The binder covered a patch of strands and loops on CB1 cannabinoid receptor-interacting protein 1 from Chromadorea, a surface that mixed charged and aromatic side chains with prolines, glycines and an isoleucine.

Target sequence: MPEETDAKKSRIGNSPSSSTNGFELQFNIRKYDTGEPITFKVDGGRFGKTQEREVKSDVLLRTYKFRSEVIYKIILTTKPATEFHVLHISGSDLELRPESIGGGVYSAEWNTTGSDVTLNRKREYITISLQGPGRILQRKLQVKFYRNDNNHADYGDKLEALIWKCSVDNMGNIAVVDETVK

The starting design was a 64-residue minibinder with three helices: MDEILRKADESYAQAPDSPAAQSWYAYLKIYYERFKDDGDLTKEEREQFERIEAFINRVRAARQ

In silico complex, binder last:
């Protein structure tokens, strides 16, 4: 059994200038004080339980759960390394702190103080934007904000990583072409 | 990093006040501020940092 079975055999990174103008973007989002990842739920099964009895969509919709009045540590990883310097999330502009020189890994701290708790049975969309030299990504994320002491924020699956496969057009606009979770 | 510095130099030389040039400066300035006092850089990282620092200093001098 080869000892490198846990390593990616195709780890040869592409130069951004020589690639297909695509990259993978990974978010790790954890409570700053505990290191615990946020949780999420898939909404499709819930619709089958409503009184409407109507399943409107076969599309899996995820709701990402955040607490108000909490600091989150966000680690952003780009593969291949892609240049960003600002993360905008839900009205907050965060300067991305590089974790290494040229490695395409960044961190930011997001303080949710001032975020309103989402009403019962409601969901909301927040805007996530990433800005770098000559490039911008903008996308909405379906979320729910809980009061800090509400245990329902912990119900669901732990989000170890949110992964976006991205393409870049010749104007520098970034589109998310696939979203997966781990 | 060589490609990033090359693109930054080219963008700044062509149009220093352009949004692209300003974005490259802002991106590299973040690296400069993050690592200028870091005593734990590898030799390779220090060489790259010194190139970043040289770029930042050239831009600052030109803006005076």
């Amino acid at each position: 059994m080869p000892e490198e079975t846990d390593a990616k055999k195709s780890r040869i990174g592409n130069s951004p200038s020589s690639s297909t103008n695509g990259f993978e973007l990974q978010f790790n989002i954890r409570k700053y004080d505990t290191g615990e990842p946020i949780t999420f739920k898939v909404d499709g099964g819930r619709f089958g339980k409503t009184q409407e009895r109507e399943v409107k969509s076969d599309v899996l919709l995820r709701t990402y759960k955040f607490r108000s009045e909490v600091i989150y540590k966000i680690i952003l990883t780009t593969k291949p390394a892609t240049e960003f310097h600002v993360l905008h999330i839900s009205g907050s502009d965060l300067e991305l702190r590089p974790e290494s020189i040229g490695g395409g890994v960044y961190s930011a701290e997001w303080n949710t103080t001032g975020s309103d708790v989402t009403l019962n049975r409601k969901r909301e969309y927040i805007t996530i934007s990433l800005q770098g030299p000559g490039r911008i990504l903008q996308r909405k994320l379906q979320v729910k904000f809980y009061r800090n002491d509400n245990n329902h924020a912990d119900y669901g699956d732990k989000l170890e990583a949110l992964i976006w496969k991205c393409s870049v057009d010749n104007m520098g606009n970034i589109a998310v072409v696939d979203e997966t979770v781990k | 990093m060589d490609e990033i510095l090359r693109k930054a130099d080219e963008s700044y030389a062509q149009a220093p006040d352009s949004p692209a040039a300003q974005s490259w400066y802002a991106y590299l300035k973040i690296y400069y501020e993050r690592f200028k006092d870091d005593g734990d850089l590898t030799k390779e990282e220090r060489e790259q940092f010194e190139r970043i620092e040289a770029f930042i200093n050239r831009v600052r001098a030109a803006r005076q």

However plausible they seem, the structures and binding effects described here were all computed, and none was measured. Each variant was made from, and compared with, the best design up to that point, called the parent.

Incorporating A20V/R60E was predicted to boost affinity. The starting design could not be placed on the target with confidence, so there were no earlier contacts to compare. In the variant, Val20 on binder helix 2 grazed target Gly134, while Glu60 on helix 3 made no lasting contact. Valine may have offered more nonpolar surface to the loop, and the charge reversal may have acted indirectly, but neither edit was tried alone. Both were carried forward.

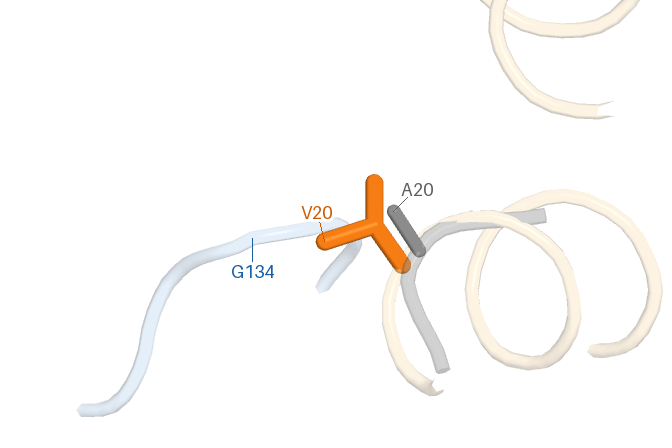
A20V beside target Gly134, with the old side chain in gray, the new one in orange and the target in blue. Throughout, dashed lines are the polar contacts of just the one model drawn; the text follows the consensus of the predictions, so the two can differ.

When Y31L was introduced, the prediction was much tighter binding. Tyr31, on helix 2, had rested against target Pro98, Ile101 and Gly102, and leucine kept only Pro98. Binder Tyr27 also lost its contact with target Phe84 and its hydrogen bond to target Tyr106. These losses did not explain the gain, though a smaller aliphatic side chain may have fitted more easily against the loop. This variant became the parent.

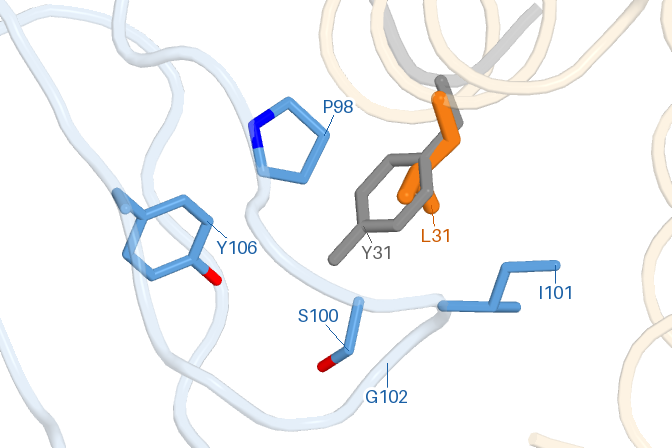
Y31L with target Pro98, Ser100, Ile101, Gly102 and Tyr106.

With M1Y adopted, the target was expected to be held far more weakly. Met1, at the binder's N terminus, had lain against target Ile101, whereas tyrosine found no stable partner. A flexible methionine can probably mould itself to a branched side chain in a way that a rigid ring cannot. Met1 was kept.

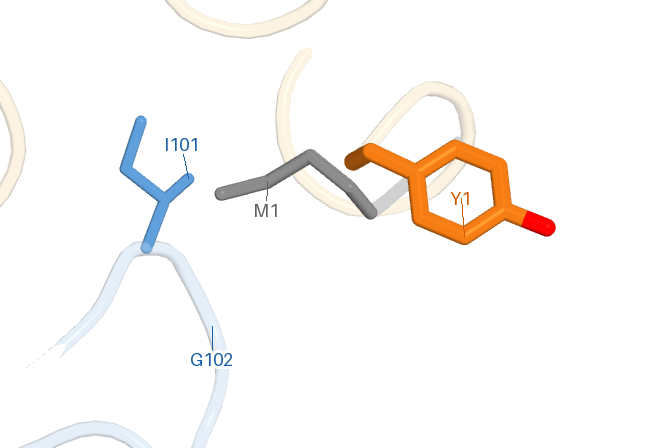
M1Y with target Ile101 and Gly102.

The bottom line on E45V was that predicted binding stayed about the same. Glutamate and valine at this helix 3 position both only brushed target Ile101, which may be why the chemistry mattered little. Binder Leu31 and Phe49 gained contacts with that isoleucine without evident benefit, and the edit was not taken up.

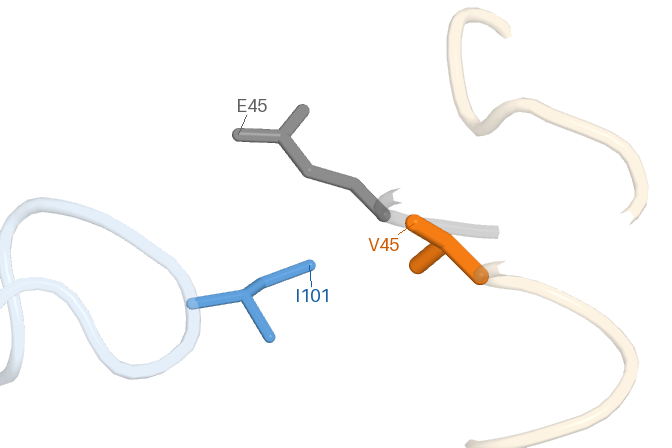
E45V beside target Ile101.

Swapping in S23Q left a much weaker binder in the prediction. Ser23, on helix 2, had hydrogen-bonded to target His85 and sat against target Pro133. With glutamine the binder shifted, the new side chain met target Gly35, and binder Ala26 lost touch with target His85. The longer side chain probably could not fit where serine had, and the parent stood.

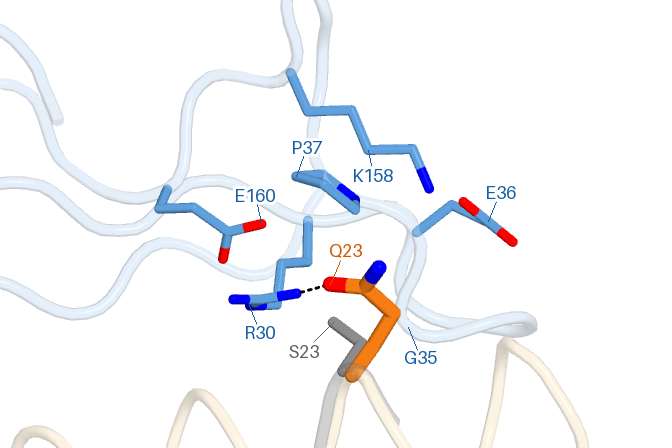
S23Q, with the old binder laid onto the new pose, near target Arg30, Gly35, Glu36, Pro37, Lys158 and Glu160.

As a result of S23K, modelled affinity decreased sharply. In place of serine's contacts with target His85 and Pro133, there was no reliable placement of the binder at all. Lysine is long as well as charged, so the result again suggested limited room at this position. Ser23 stayed.

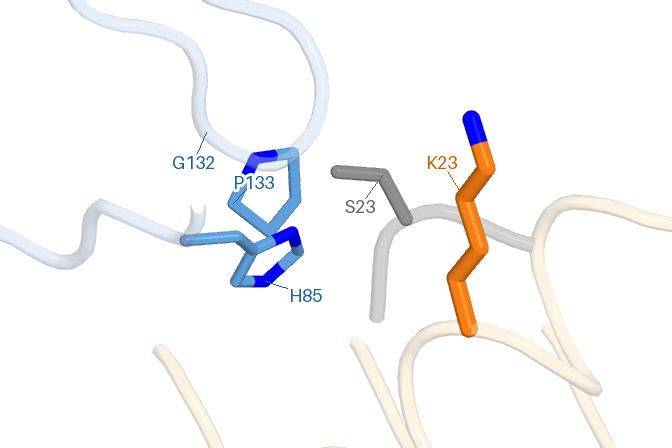
S23K with target His85, Gly132 and Pro133.

Incorporating Y27I greatly reduced predicted affinity. Tyr27, in the middle of helix 2, had spanned target Glu83, His85 and Tyr106, and the isoleucine variant had no well-defined binding mode. A short, branched side chain presumably could not replace the reach and flat face of the phenol ring. The edit was dropped.

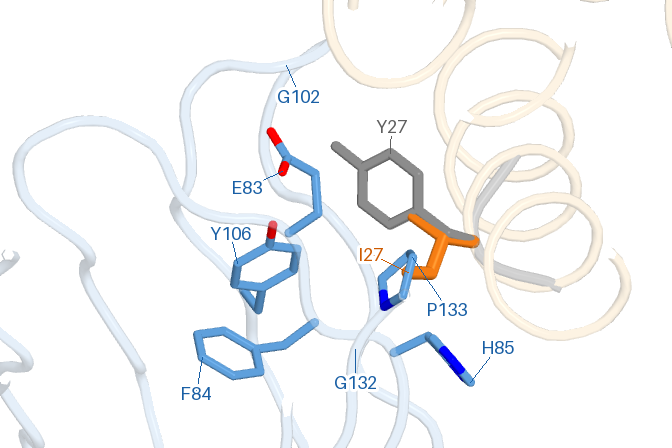
Y27I, laid onto the parent's pose, among target residues including Glu83, Phe84, His85, Tyr106 and Pro133.

When R34K was introduced, computed binding held roughly steady. Arg34, on helix 2, had both leaned on target Pro98 and hydrogen-bonded to its backbone. Lysine kept the bond and gave up the packing, which suggested that either long, positively charged donor could serve. With no clear gain, the parent kept arginine.

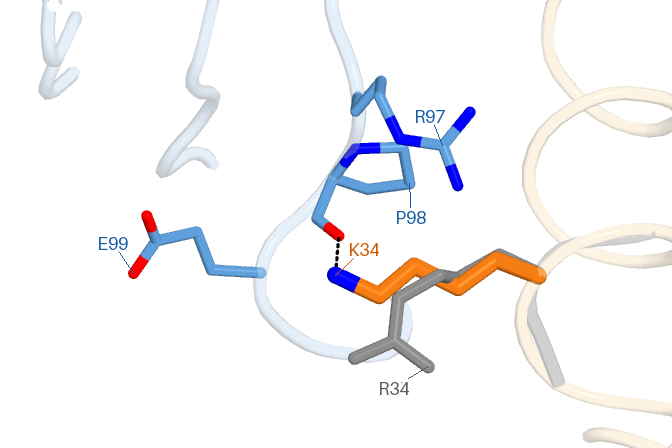
R34K, with the old binder laid onto the new pose, beside target Arg97, Pro98 and Glu99.

With W24F in place, the target was predicted to be held more weakly. Trp24, on helix 2, had bridged target Glu83 and Pro133, but phenylalanine reached only the proline. Binder Tyr27 picked up contacts with target Phe84 and Pro133, which apparently did not make up for the smaller ring. Trp24 was retained.

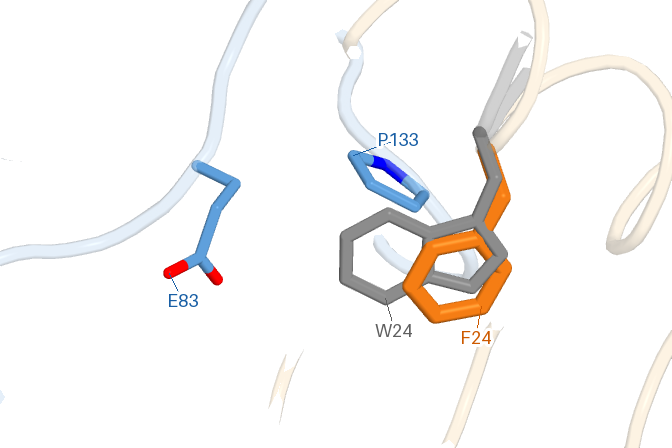
W24F with target Glu83 and Pro133.

For W24V, the upshot was far poorer predicted binding. Valine likewise kept target Pro133 and lost Glu83, and binder Ala26 also came away from target His85. The decline from tryptophan through phenylalanine to valine suggested that this position needed a broad aromatic surface. The parent was unchanged.

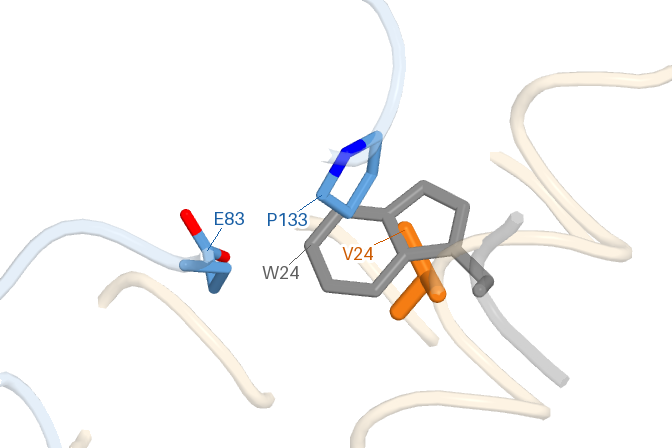
W24V with target Glu83 and Pro133.

Swapping in F49L gave what was modelled as a stronger binder. Phe49, on helix 3, had only skimmed target Ile101, whereas leucine settled against it. Binder Leu31 also gained contact with that isoleucine, and binder Phe35 with target Glu99. The smaller side chain may have let both helices close in around the loop. This variant became the parent, now carrying A20V/Y31L/F49L/R60E.

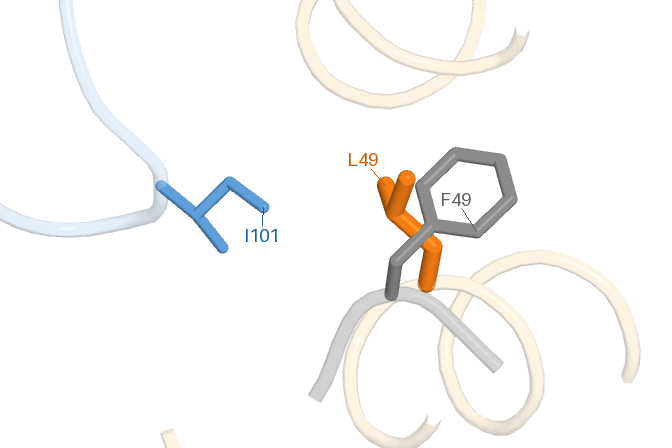
F49L beside target Ile101.

As a result of R34H/F35H, predicted affinity fell. Binder Arg34 had touched target Arg97 and Pro98 and bonded to the proline's backbone, while its helix 2 neighbour Phe35 had covered target Pro98 through Ile101. His34 kept only the contact with target Arg97. His35 took over the backbone bond but packed against just target Ser100 and Ile101. Lost coverage of the loop may have outweighed any relief from removing a positive charge near target Arg97, although the two edits could not be judged separately. Neither was kept.

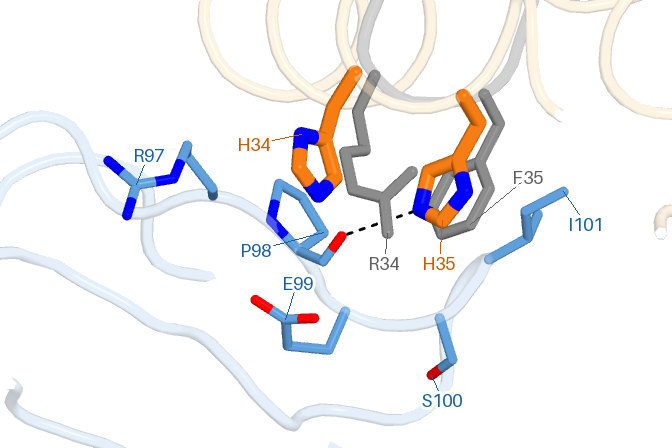
R34H/F35H with target Arg97, Pro98, Glu99, Ser100 and Ile101.

Incorporating L31I made little difference to expected affinity. Isoleucine touched target Pro98 and Ile101, just as leucine had. Elsewhere, binder Ile30 gained contact with target His85, and binder Arg34 lost its bond to the backbone of target Pro98. The position seemed to accept either aliphatic shape, and leucine remained.

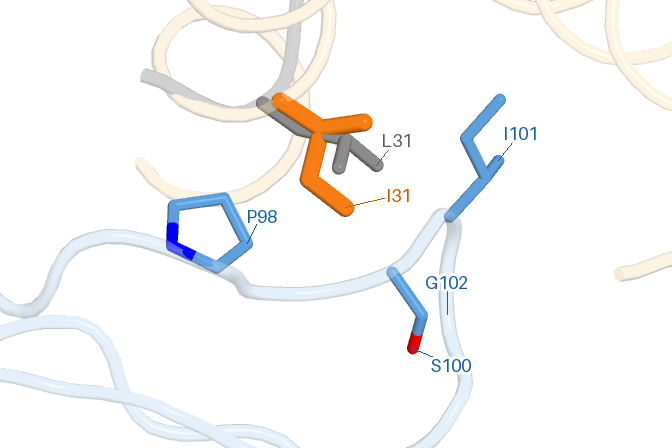
L31I with target Pro98, Ser100, Ile101 and Gly102.

When W24F/Y27H was introduced, the prediction was much looser binding. Phe24 again lost target Glu83. His27 touched target Glu83, Phe84, His85 and Pro133 and hydrogen-bonded to His85, but lacked tyrosine's contact with target Tyr106. Binder Ser23 meanwhile lost its own bond to target His85, and binder Leu31 and Phe35 lost target Ile101 and Glu99, respectively. The new local contacts thus came with losses across the interface. Since W24F alone had cost less, albeit in an earlier parent, Y27H probably added to the damage. Both edits were discarded.

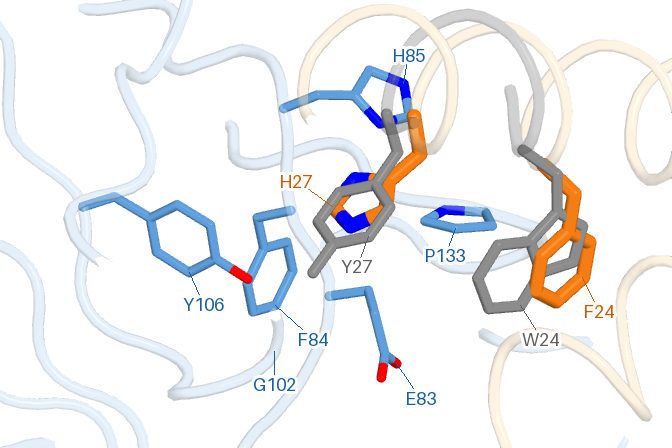
W24F/Y27H with target Glu83, Phe84, His85, Gly102, Tyr106 and Pro133.

With S23T adopted, the target was expected to be held more weakly. Threonine pressed against target His85, Gly132 and Pro133 but did not form serine's hydrogen bond to His85. Binder Tyr27 gained target Phe84 and Pro133, and binder Ile30 gained target His85, without offsetting the loss. The extra methyl group may have turned the hydroxyl away from its partner, a milder disruption than that from glutamine or lysine. The parent kept serine.

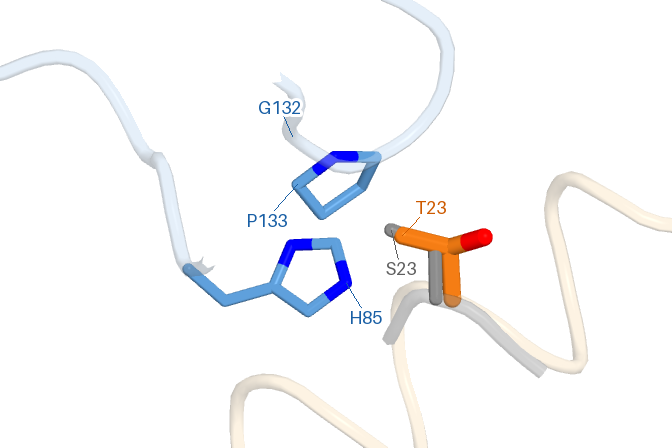
S23T with target His85, Gly132 and Pro133.

The bottom line on Y27Q/R34N was far poorer predicted binding. In the parent, Tyr27 had covered target Glu83, His85 and Tyr106, and Arg34 had engaged target Arg97 and Pro98. The variant could not be reliably positioned on the target. Losing the ring might have been enough, as Y27I suggested, but the shorter asparagine could also have contributed. Neither edit was carried forward.

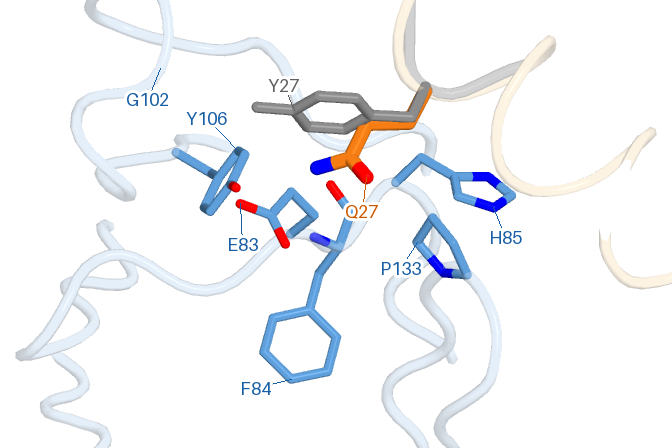
Y27Q, laid onto the parent's pose, with target Glu83, Phe84, His85, Gly102, Tyr106 and Pro133.

The best design overall was A20V/Y31L/F49L/R60E. It ranked far above the starting design in predicted binding, and its interface was modelled with confidence.

Final sequence: MDEILRKADESYAQAPDSPVAQSWYAYLKILYERFKDDGDLTKEEREQLERIEAFINRVEAARQ

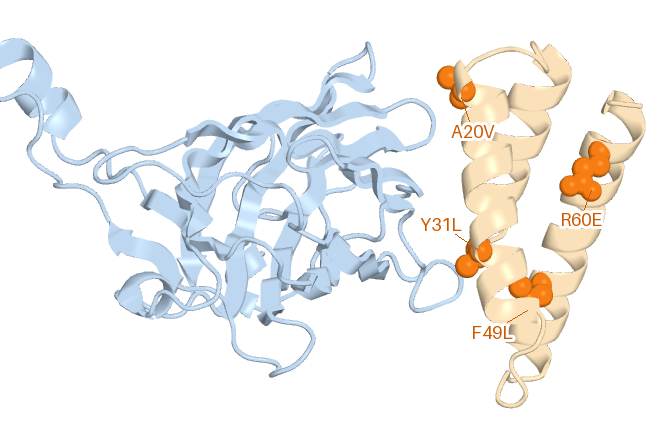
The whole final complex, with the target in pale blue, the binder in pale orange and the side chains of A20V/Y31L/F49L/R60E as orange spheres.

Taken together, the predictions favored a binder whose second helix lay across two neighbouring parts of the target. At the first, around target Glu83, His85, Tyr106 and Pro133, they favored a small hydrogen-bonding serine at binder position 23, a broad tryptophan at 24 and a tyrosine at 27. Every variant that replaced one of these fared worse. Binder Val20 sat at the edge against target Gly134, though its contribution was never separated from that of Glu60.

At the second, the target loop from Arg97 to Ile101, they favored leucine or isoleucine at binder position 31 and a long donor, arginine or lysine, at 34. Binder Phe35 covered much of this loop, though it was never changed alone. Target Ile101 was best met by methionine at binder position 1 and leucine at 49, while position 45 accepted either glutamate or valine.

The predictions argued against larger side chains at binder position 23, smaller ones at 24 and 27, and the aromatic rings tried at 1, 31 and 49. They also gave no reason to pursue extra contacts for their own sake, since several variants gained some and ranked no higher.